Changes to an antibody Fv against a Bacillales zinc-ribbon protein

The starting design is an antibody Fv that the model cannot place reliably on its target, a zinc-ribbon domain-containing protein from Bacillales. All structures and binding effects here are predictions, and experiments could disagree with them.

Target: MTQTNDKLTCIKCGFEPEYESAEFCMNCGYELDSNYCTNDHCMSRNNGERIPLPSYACFCDGCGSESTYYLDGFISPSNVDRN

Starting design: VH: QVQLVQSGAEVKKPGSSVKVSCKASGGSLINHTVSWVRQAPGQGLEWMGWILLFFGSTNYAQKFQGRVIITADESSNTAYMELNSLKSEDTAVYYCAKKAKPVTDSSGNQVNGGTYIWGQGTMVTVSS VL: DIVLTQTPLSLPVSLGDQASISCRSSQSLLDSGKTNNLHWYLQKPGQSPKLLIYKASNRASGVPDRFSGSGSGTDFTLKISRVEAEDLGVYFCSQRGPSRRLTFGAGTKLELK

Co-folded model of the target and the binder:
Amino acid sequence: MTQTNDKLTCIKCGFEPEYESAEFCMNCGYELDSNYCTNDHCMSRNNGERIPLPSYACFCDGCGSESTYYLDGFISPSNVDRN
Amino acid sequence: QVQLVQSGAEVKKPGSSVKVSCKASGGSLINHTVSWVRQAPGQGLEWMGWILLFFGSTNYAQKFQGRVIITADESSNTAYMELNSLKSEDTAVYYCAKKAKPVTDSSGNQVNGGTYIWGQGTMVTVSS
Amino acid sequence: DIVLTQTPLSLPVSLGDQASISCRSSQSLLDSGKTNNLHWYLQKPGQSPKLLIYKASNRASGVPDRFSGSGSGTDFTLKISRVEAEDLGVYFCSQRGPSRRLTFGAGTKLELK
Repeated sequence: MTQTNDKLTCIKCGFEPEYESAEFCMNCGYELDSNYCTNDHCMSRNNGERIPLPSYACFCDGCGSESTYYLDGFISPSNVDRN
Repeated sequence: QVQLVQSGAEVKKPGSSVKVSCKASGGSLINHTVSWVRQAPGQGLEWMGWILLFFGSTNYAQKFQGRVIITADESSNTAYMELNSLKSEDTAVYYCAKKAKPVTDSSGNQVNGGTYIWGQGTMVTVSS
Repeated sequence: DIVLTQTPLSLPVSLGDQASISCRSSQSLLDSGKTNNLHWYLQKPGQSPKLLIYKASNRASGVPDRFSGSGSGTDFTLKISRVEAEDLGVYFCSQRGPSRRLTFGAGTKLELK
């Protein structure tokens, strides 16, 4: 499997937690969370577990559904530059 | 050591609203989620929603969507839950809760992760 | 939302009995293949819930060793090896799901026969 950097970065300050089990940001104290695909059907391709997504992902790369971070308003799609 | 102190018991008429406060002492709420949970007499616990104070974001349980408003005031370190259009079925003890800060054991491991600190509860009685 | 189903809803015991309470989740609570985010609380009348077991199997500080938790994924069990009078009350499982949404089992009332 891929290594642990699919663990969230701090939504407040962007700092990367040192441990996957960290519950609070070591830089700013903000309560950490994890980002997931919101499509329950995707769980079938992950042994019944939710699909973890990188902290920046607004959409699941497997099914295109919104991420929990996007729906909760922590992140928005960006850099759709039409220039 | 954060403590959550809630406002006092209330008696309300059907159709009215209630606003319960939850003040934190011993630590700031700004970096935390404050969740609201209720318990009708003789019943189980029921999550109502949360607020993230820093972002101002809220998330409500489907059952309460449209009737509950969760707010916070950073300067007073207080979260609020307002429930509108009260019915007799809304008679319950209302709790605020936040995730507890884990303790570090003698081996350097964080323990008690995922646990919550609860306010003392606020009884709201809705009767005609 | 994730549904937690507890059985039994009422568990009459005599002091000294072993007690066993089940919690089943509608979705896996296993995170990253390692951590089961299921917690057990005891609530006595007129009190806020008190943590007993966190992350399926870890006793909270000050909880006697007669309490144990086990299970993984969707099926979890709380056991009390020898019930004492102070153990009476309502036990419920709890989880914090995606988007910090909490759900609770309906509770199991541990009571004297």

HC and LC denote the binder's heavy and light chains, each numbered sequentially. Every variant is built on and compared with the incumbent, the best design so far.

The first variant is LC p.Arg96Asn in CDR-L3, where the arginine has no assignable contacts. Computed binding goes down, and the start remains the incumbent. The change removes a positive charge, but with the pose still uncertain, no contact explains the result.

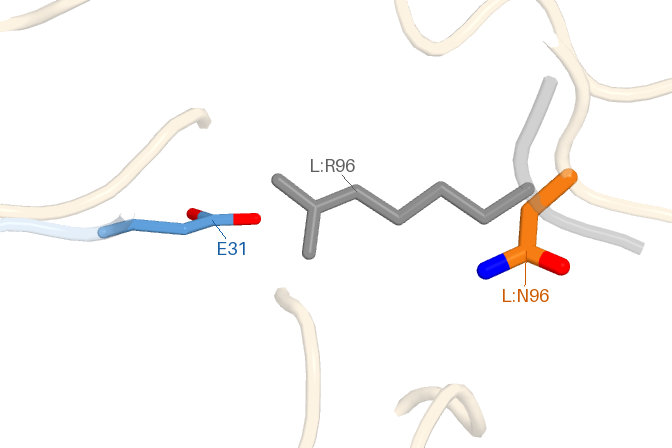
LC p.Arg96Asn near target Glu31, with the old side chain gray, the new one orange and target residues blue. Each close-up shows one of several predicted models, with close polar atoms joined by dashes; the text follows the consensus of the predictions, so the two can differ.

HC p.Gly113Arg (CDR-H3) is combined with LC p.Gln27Gly/p.Arg100Tyr (CDR-L1 and CDR-L3), again at positions without known partners. Computed binding goes down and all three are dropped. No dependable pose emerges, and their effects cannot be separated.

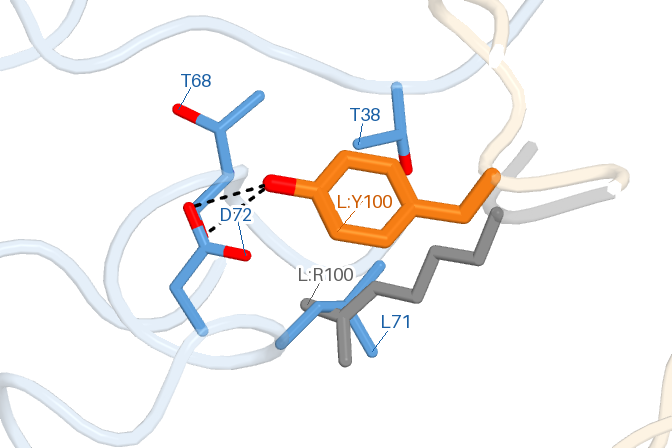
LC p.Arg100Tyr near target Thr38, Thr68, Leu71 and Asp72, with the old binder laid onto the new pose.

HC p.Leu52Ile (CDR-H2) and LC p.Gly33Arg (CDR-L1) also replace residues whose contacts are undefined. Computed binding goes up, and this variant becomes the incumbent. The Fv now settles into a pose, with HC Ile52 against target Tyr30 and Phe74. LC Arg33 lies along target Glu20 and hydrogen-bonds to the backbone of Glu20 and Ala22. Arginine offers reach and donors that glycine lacks, while isoleucine suits aromatic neighbors, so either may contribute.

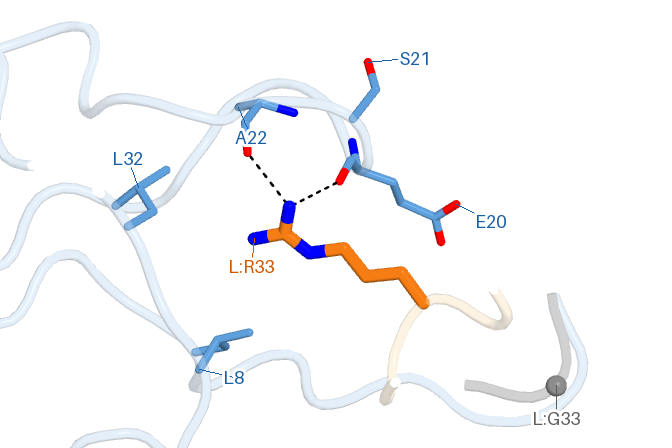
LC p.Gly33Arg near target Leu8, Glu20, Ser21, Ala22 and Leu32, with the old binder laid onto the new pose.

LC p.Ser99Ala removes a CDR-L3 hydroxyl that hydrogen-bonds to target Asp72. Computed binding goes down sharply, and serine stays. The pose becomes uncertain again, suggesting that the hydroxyl helps position the loop in this design.

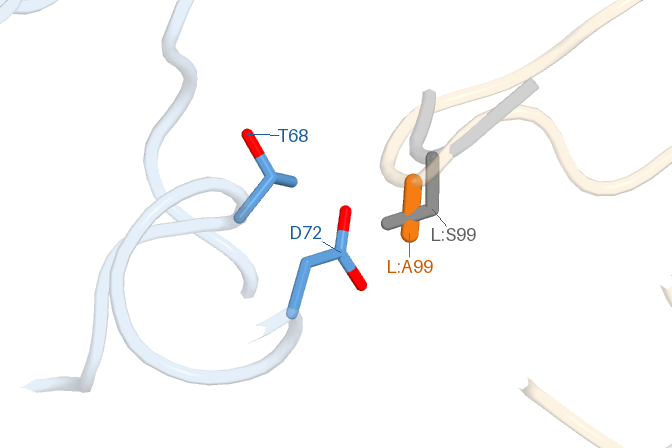
LC p.Ser99Ala near target Thr68 and Asp72.

LC p.Arg96Lys alters a residue now seen to form a salt bridge with target Glu31. Computed binding holds steady, and the incumbent stands. Lysine only grazes target Glu31, Leu32 and Asp33. Positive charge near this acidic stretch may matter more than the exact bridge.

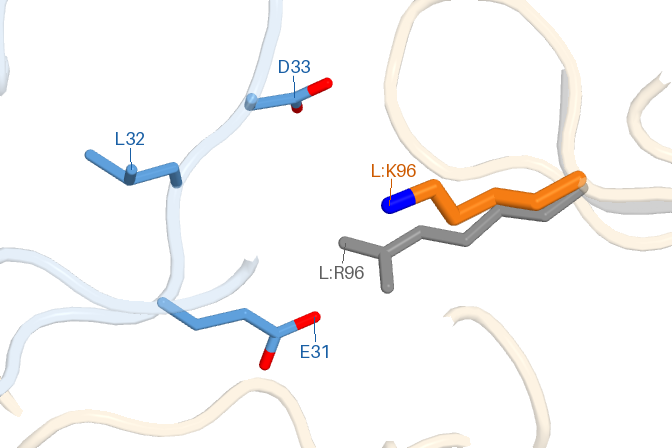
LC p.Arg96Lys near target Glu31, Leu32 and Asp33.

HC p.Asn31Tyr replaces a closely engaged CDR-H1 residue. The asparagine hydrogen-bonds to target Lys12 and the Cys28 backbone, rests against Gly29 and Tyr30, and makes a backbone-to-backbone bond with Glu31. Computed binding goes down steeply, and the change is rejected. No reliable pose remains, probably because a bulky ring cannot reproduce the small amide's bonds in that space.

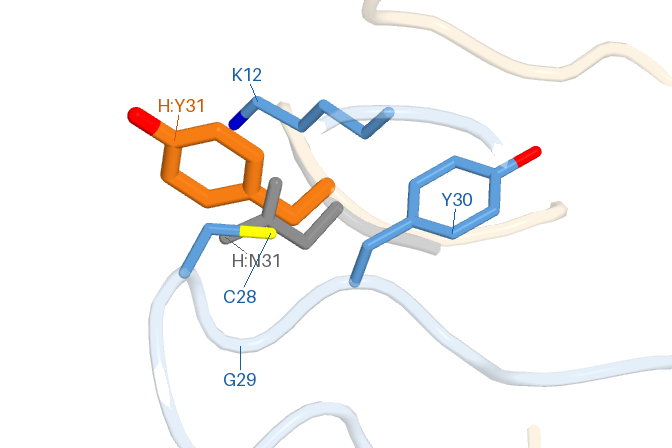
HC p.Asn31Tyr near target Lys12, Cys28, Gly29 and Tyr30, with the variant laid onto the earlier pose.

In LC p.Ser28Arg/p.Pro98Trp, the CDR-L1 serine brushes target Gly48 and Glu49, and the CDR-L3 proline sits against target Tyr36 and Arg50. Computed binding is essentially unchanged, so neither change is kept. LC Arg28 forms a salt bridge with target Glu49, and LC Trp98 additionally reaches target Thr38 and Thr68. Among other shifts, LC Arg100 loses its bonds to target Glu31, so gains and losses may cancel. LC Ser99 also loses its bond to target Asp72, which suggests that this bond is not indispensable in every setting.

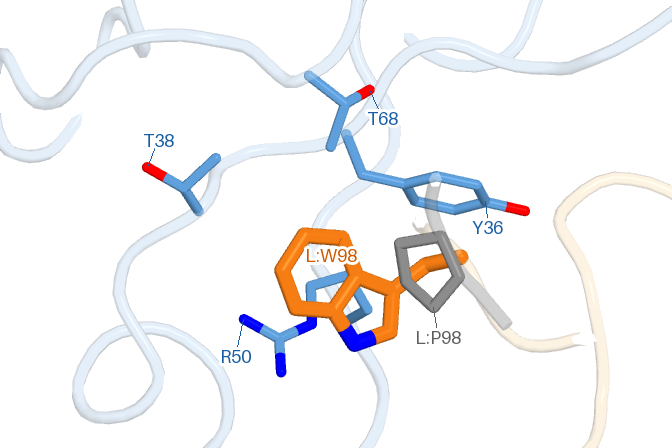
LC p.Pro98Trp near target Tyr36, Thr38, Arg50 and Thr68.

HC p.Phe55Trp enlarges a CDR-H2 ring that touches target Ile11 and Tyr30. Computed binding goes up, giving a new incumbent. Tryptophan keeps both contacts, adds target Lys12 and Phe74, and hydrogen-bonds to Tyr30, although HC Ile52 no longer touches that tyrosine. The indole probably suits this patch by combining a broad nonpolar face with a hydrogen-bond donor.

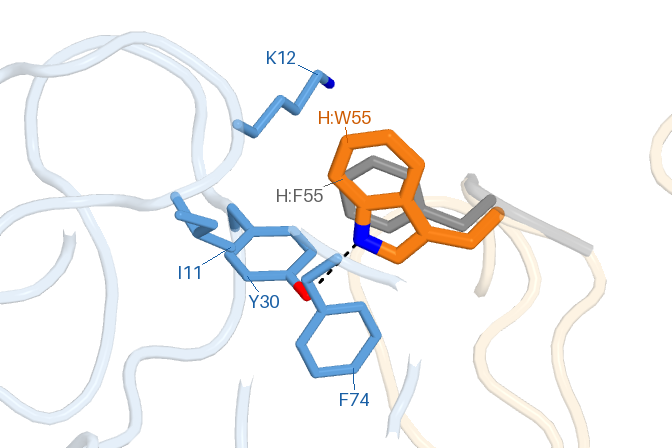
HC p.Phe55Trp near target Ile11, Lys12, Tyr30 and Phe74.

HC p.Pro102Ala, at a CDR-H3 contact with target Phe24, is paired with LC p.Leu29Ile, at a CDR-L1 position with no lasting partner. Computed binding stays level, and the pair is set aside. Alanine loses the Phe24 contact, isoleucine skims target Arg50, and the LC Ser28 backbone gains a bond to Arg50. These effects may be minor or may offset each other.

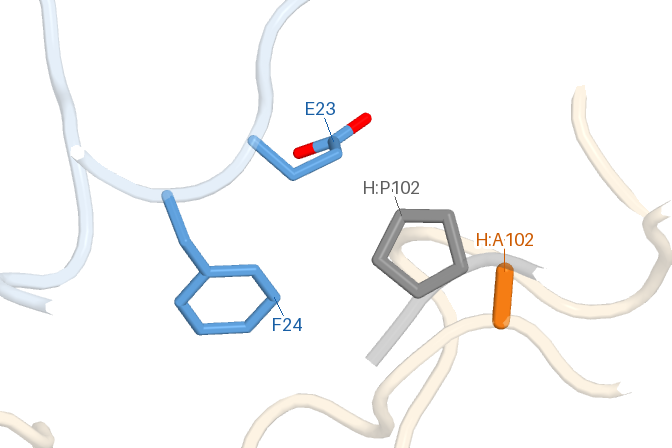
HC p.Pro102Ala near target Glu23 and Phe24.

HC p.Ala100Asp and LC p.Ser32Ile replace a CDR-H3 alanine that grazes target Phe24 and a CDR-L1 serine that rests on target Pro52. Computed binding goes up, and both carry forward. The aspartate remains marginal, whereas the isoleucine extends to target Lys7 and Leu8 as well as Pro52. Fuller coverage of this patch is a plausible cause, though neither change is tested alone.

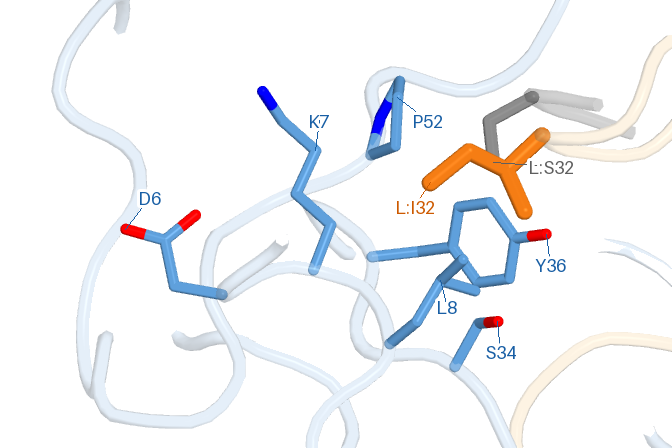
LC p.Ser32Ile near target Asp6, Lys7, Leu8, Ser34, Tyr36 and Pro52.

HC p.Asp100Trp revisits that faint contact with target Phe24. Computed binding shows no clear change, and aspartate stays. Even tryptophan hardly reaches Phe24, while neighboring HC Lys101 gains contact with it and HC Gln110 loses a bond to the target Glu23 backbone. The position appears peripheral and tolerant.

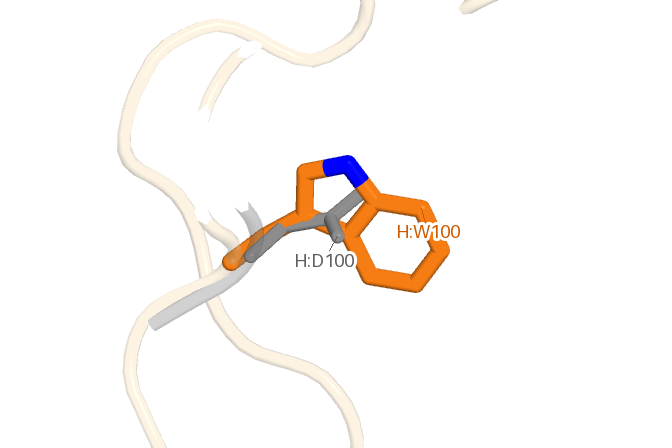
HC p.Asp100Trp, with no target residue close enough to be drawn.

HC p.Leu53Gln changes a CDR-H2 residue that makes no persistent target contact. Computed binding goes up, and the variant takes over as incumbent. Glutamine has no lasting partner either, but HC Trp50 now meets target Asp72, HC Ser57 bonds to the Asp72 backbone, and LC Gln27 bonds to target Asp40. The benefit is presumably indirect, perhaps through how the loop sits.

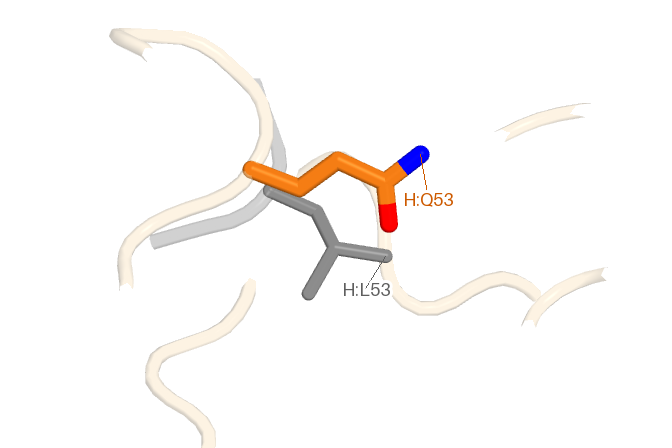
HC p.Leu53Gln, with no target residue close enough to be drawn.

HC p.Gly113Ala accompanies LC p.Ser28Gly/p.Leu30Val. The glycine grazes target Glu23, and both LC residues lie against target Glu49. Computed binding is about the same, and the incumbent is retained. Alanine remains marginal, and the shorter LC residues only brush Glu49, suggesting that this packing contributes little. Elsewhere, LC Arg33 gains a bond to target Ser34 and HC Thr33 loses one to target Glu31.

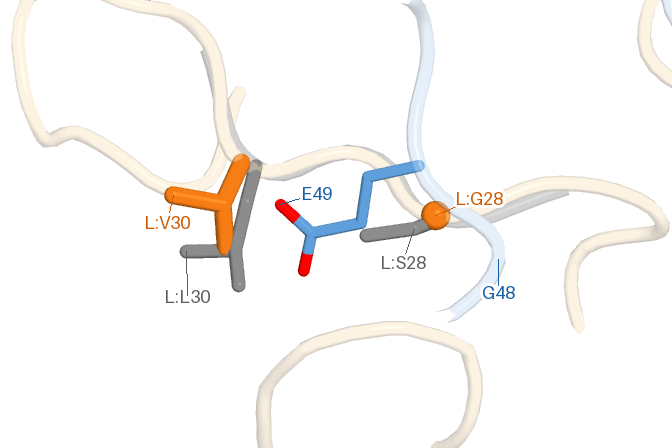
LC p.Ser28Gly/p.Leu30Val near target Gly48 and Glu49.

LC p.Ile32Gln/p.Arg96Leu replaces the isoleucine, currently against target Lys7 and Pro52, and the arginine bridging to target Glu31. Computed binding goes down, so both are discarded. Glutamine keeps only Pro52, and leucine finds no stable partner. The lost charge is a likely cause, since lysine is tolerated at LC 96 and asparagine is not, but the pair does not isolate it.

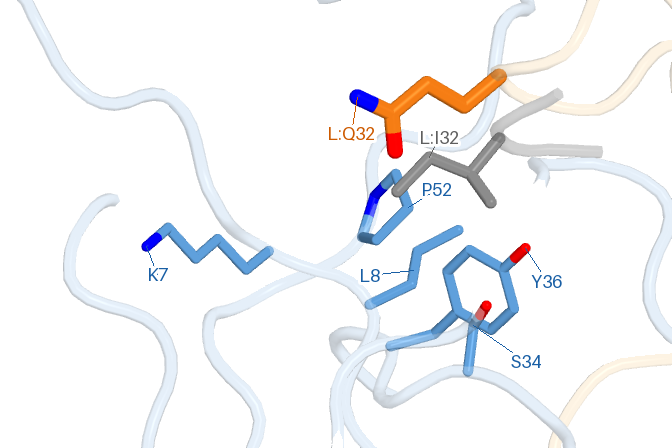
LC p.Ile32Gln near target Lys7, Leu8, Ser34, Tyr36 and Pro52.

LC p.Ile32Asp alone puts a carboxylate in place of that packing against target Lys7 and Pro52. Computed binding barely moves, and isoleucine remains. Aspartate gives up Lys7 but keeps Pro52 and hydrogen-bonds to target Ser34 and Tyr36. Polar bonds apparently can substitute for nonpolar contact here.

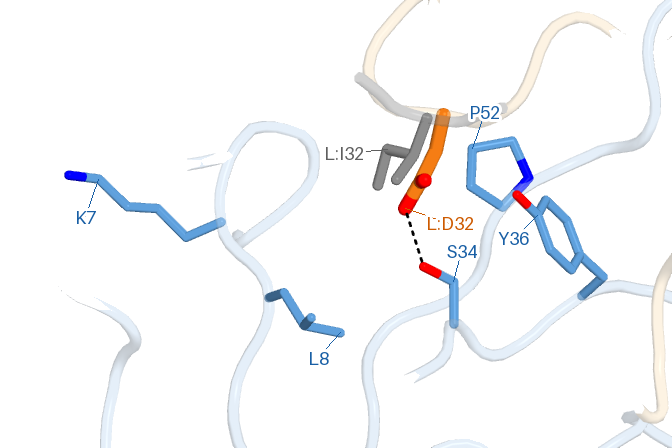
LC p.Ile32Asp near target Lys7, Leu8, Ser34, Tyr36 and Pro52.

HC p.Ile52Val/p.Tyr116Leu is combined with LC p.Arg100Lys. The isoleucine touches target Phe74, and the CDR-H3 tyrosine has no regular partner. The arginine bonds to target Tyr30 and the Glu31 backbone and forms a salt bridge with Asp33. Computed binding goes up, and all three are adopted. Lysine keeps only the Asp33 interaction, and leucine stays clear of the target. Valine touches both target Tyr30 and Phe74, and HC Trp50 and Ser57 also close on Phe74. Tighter packing there may outweigh the losses, which include bonds from HC Thr33 to target Glu31 and LC Gln27 to target Asp40, but no single change can be credited.

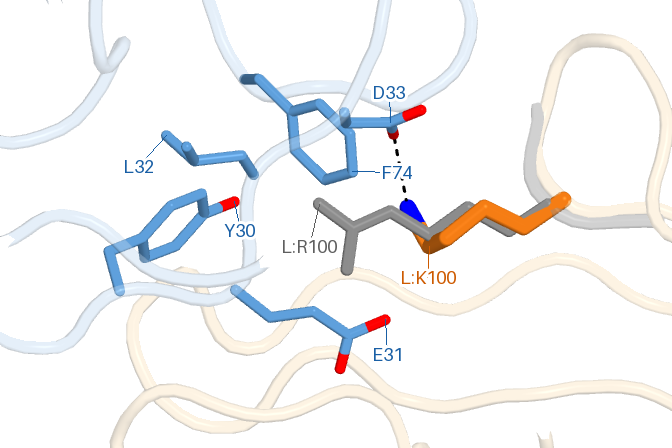
LC p.Arg100Lys near target Tyr30, Glu31, Leu32, Asp33 and Phe74.

This variant is the best overall, with a confidently modelled interface and computed binding far above the start. It carries HC p.Leu52Val/p.Leu53Gln/p.Phe55Trp/p.Ala100Asp/p.Tyr116Leu and LC p.Ser32Ile/p.Gly33Arg/p.Arg100Lys.

Final design: VH: QVQLVQSGAEVKKPGSSVKVSCKASGGSLINHTVSWVRQAPGQGLEWMGWIVQFWGSTNYAQKFQGRVIITADESSNTAYMELNSLKSEDTAVYYCAKKDKPVTDSSGNQVNGGTLIWGQGTMVTVSS VL: DIVLTQTPLSLPVSLGDQASISCRSSQSLLDIRKTNNLHWYLQKPGQSPKLLIYKASNRASGVPDRFSGSGSGTDFTLKISRVEAEDLGVYFCSQRGPSKRLTFGAGTKLELK

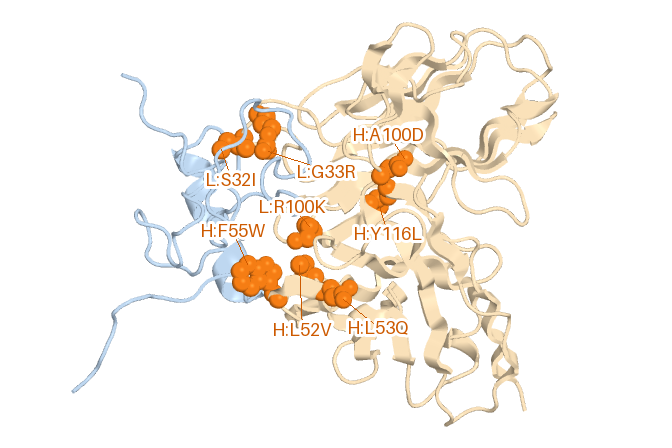
The final complex, with the target pale blue, the binder pale orange and side chains that differ from the start as orange spheres.

The predictions favor a binder that covers target Ile11, Tyr30 and Phe74 with tryptophan at HC 55, supported by HC Trp50 and a branched nonpolar residue at HC 52. They favor the small amide of HC Asn31 beside target Lys12 and Cys28, and the LC Ser99 hydroxyl facing target Asp72. Glutamine is preferred to leucine at HC 53, despite lying off the contact surface.

The target's acidic residues are met by positive side chains: HC Lys99 at Glu23 and Glu31, LC Lys55 at Glu23, LC Arg96 at Glu31, LC Lys100 at Asp33 and LC Lys34 at Glu49. LC Arg33 supplies a donor to the backbone at target Glu20. LC 32 accepts either isoleucine or aspartate, and added bulk at HC 100 brings no predicted gain. The predictions argue against a large ring at HC 31, loss of the LC 99 hydroxyl and, less certainly, an uncharged residue at LC 96.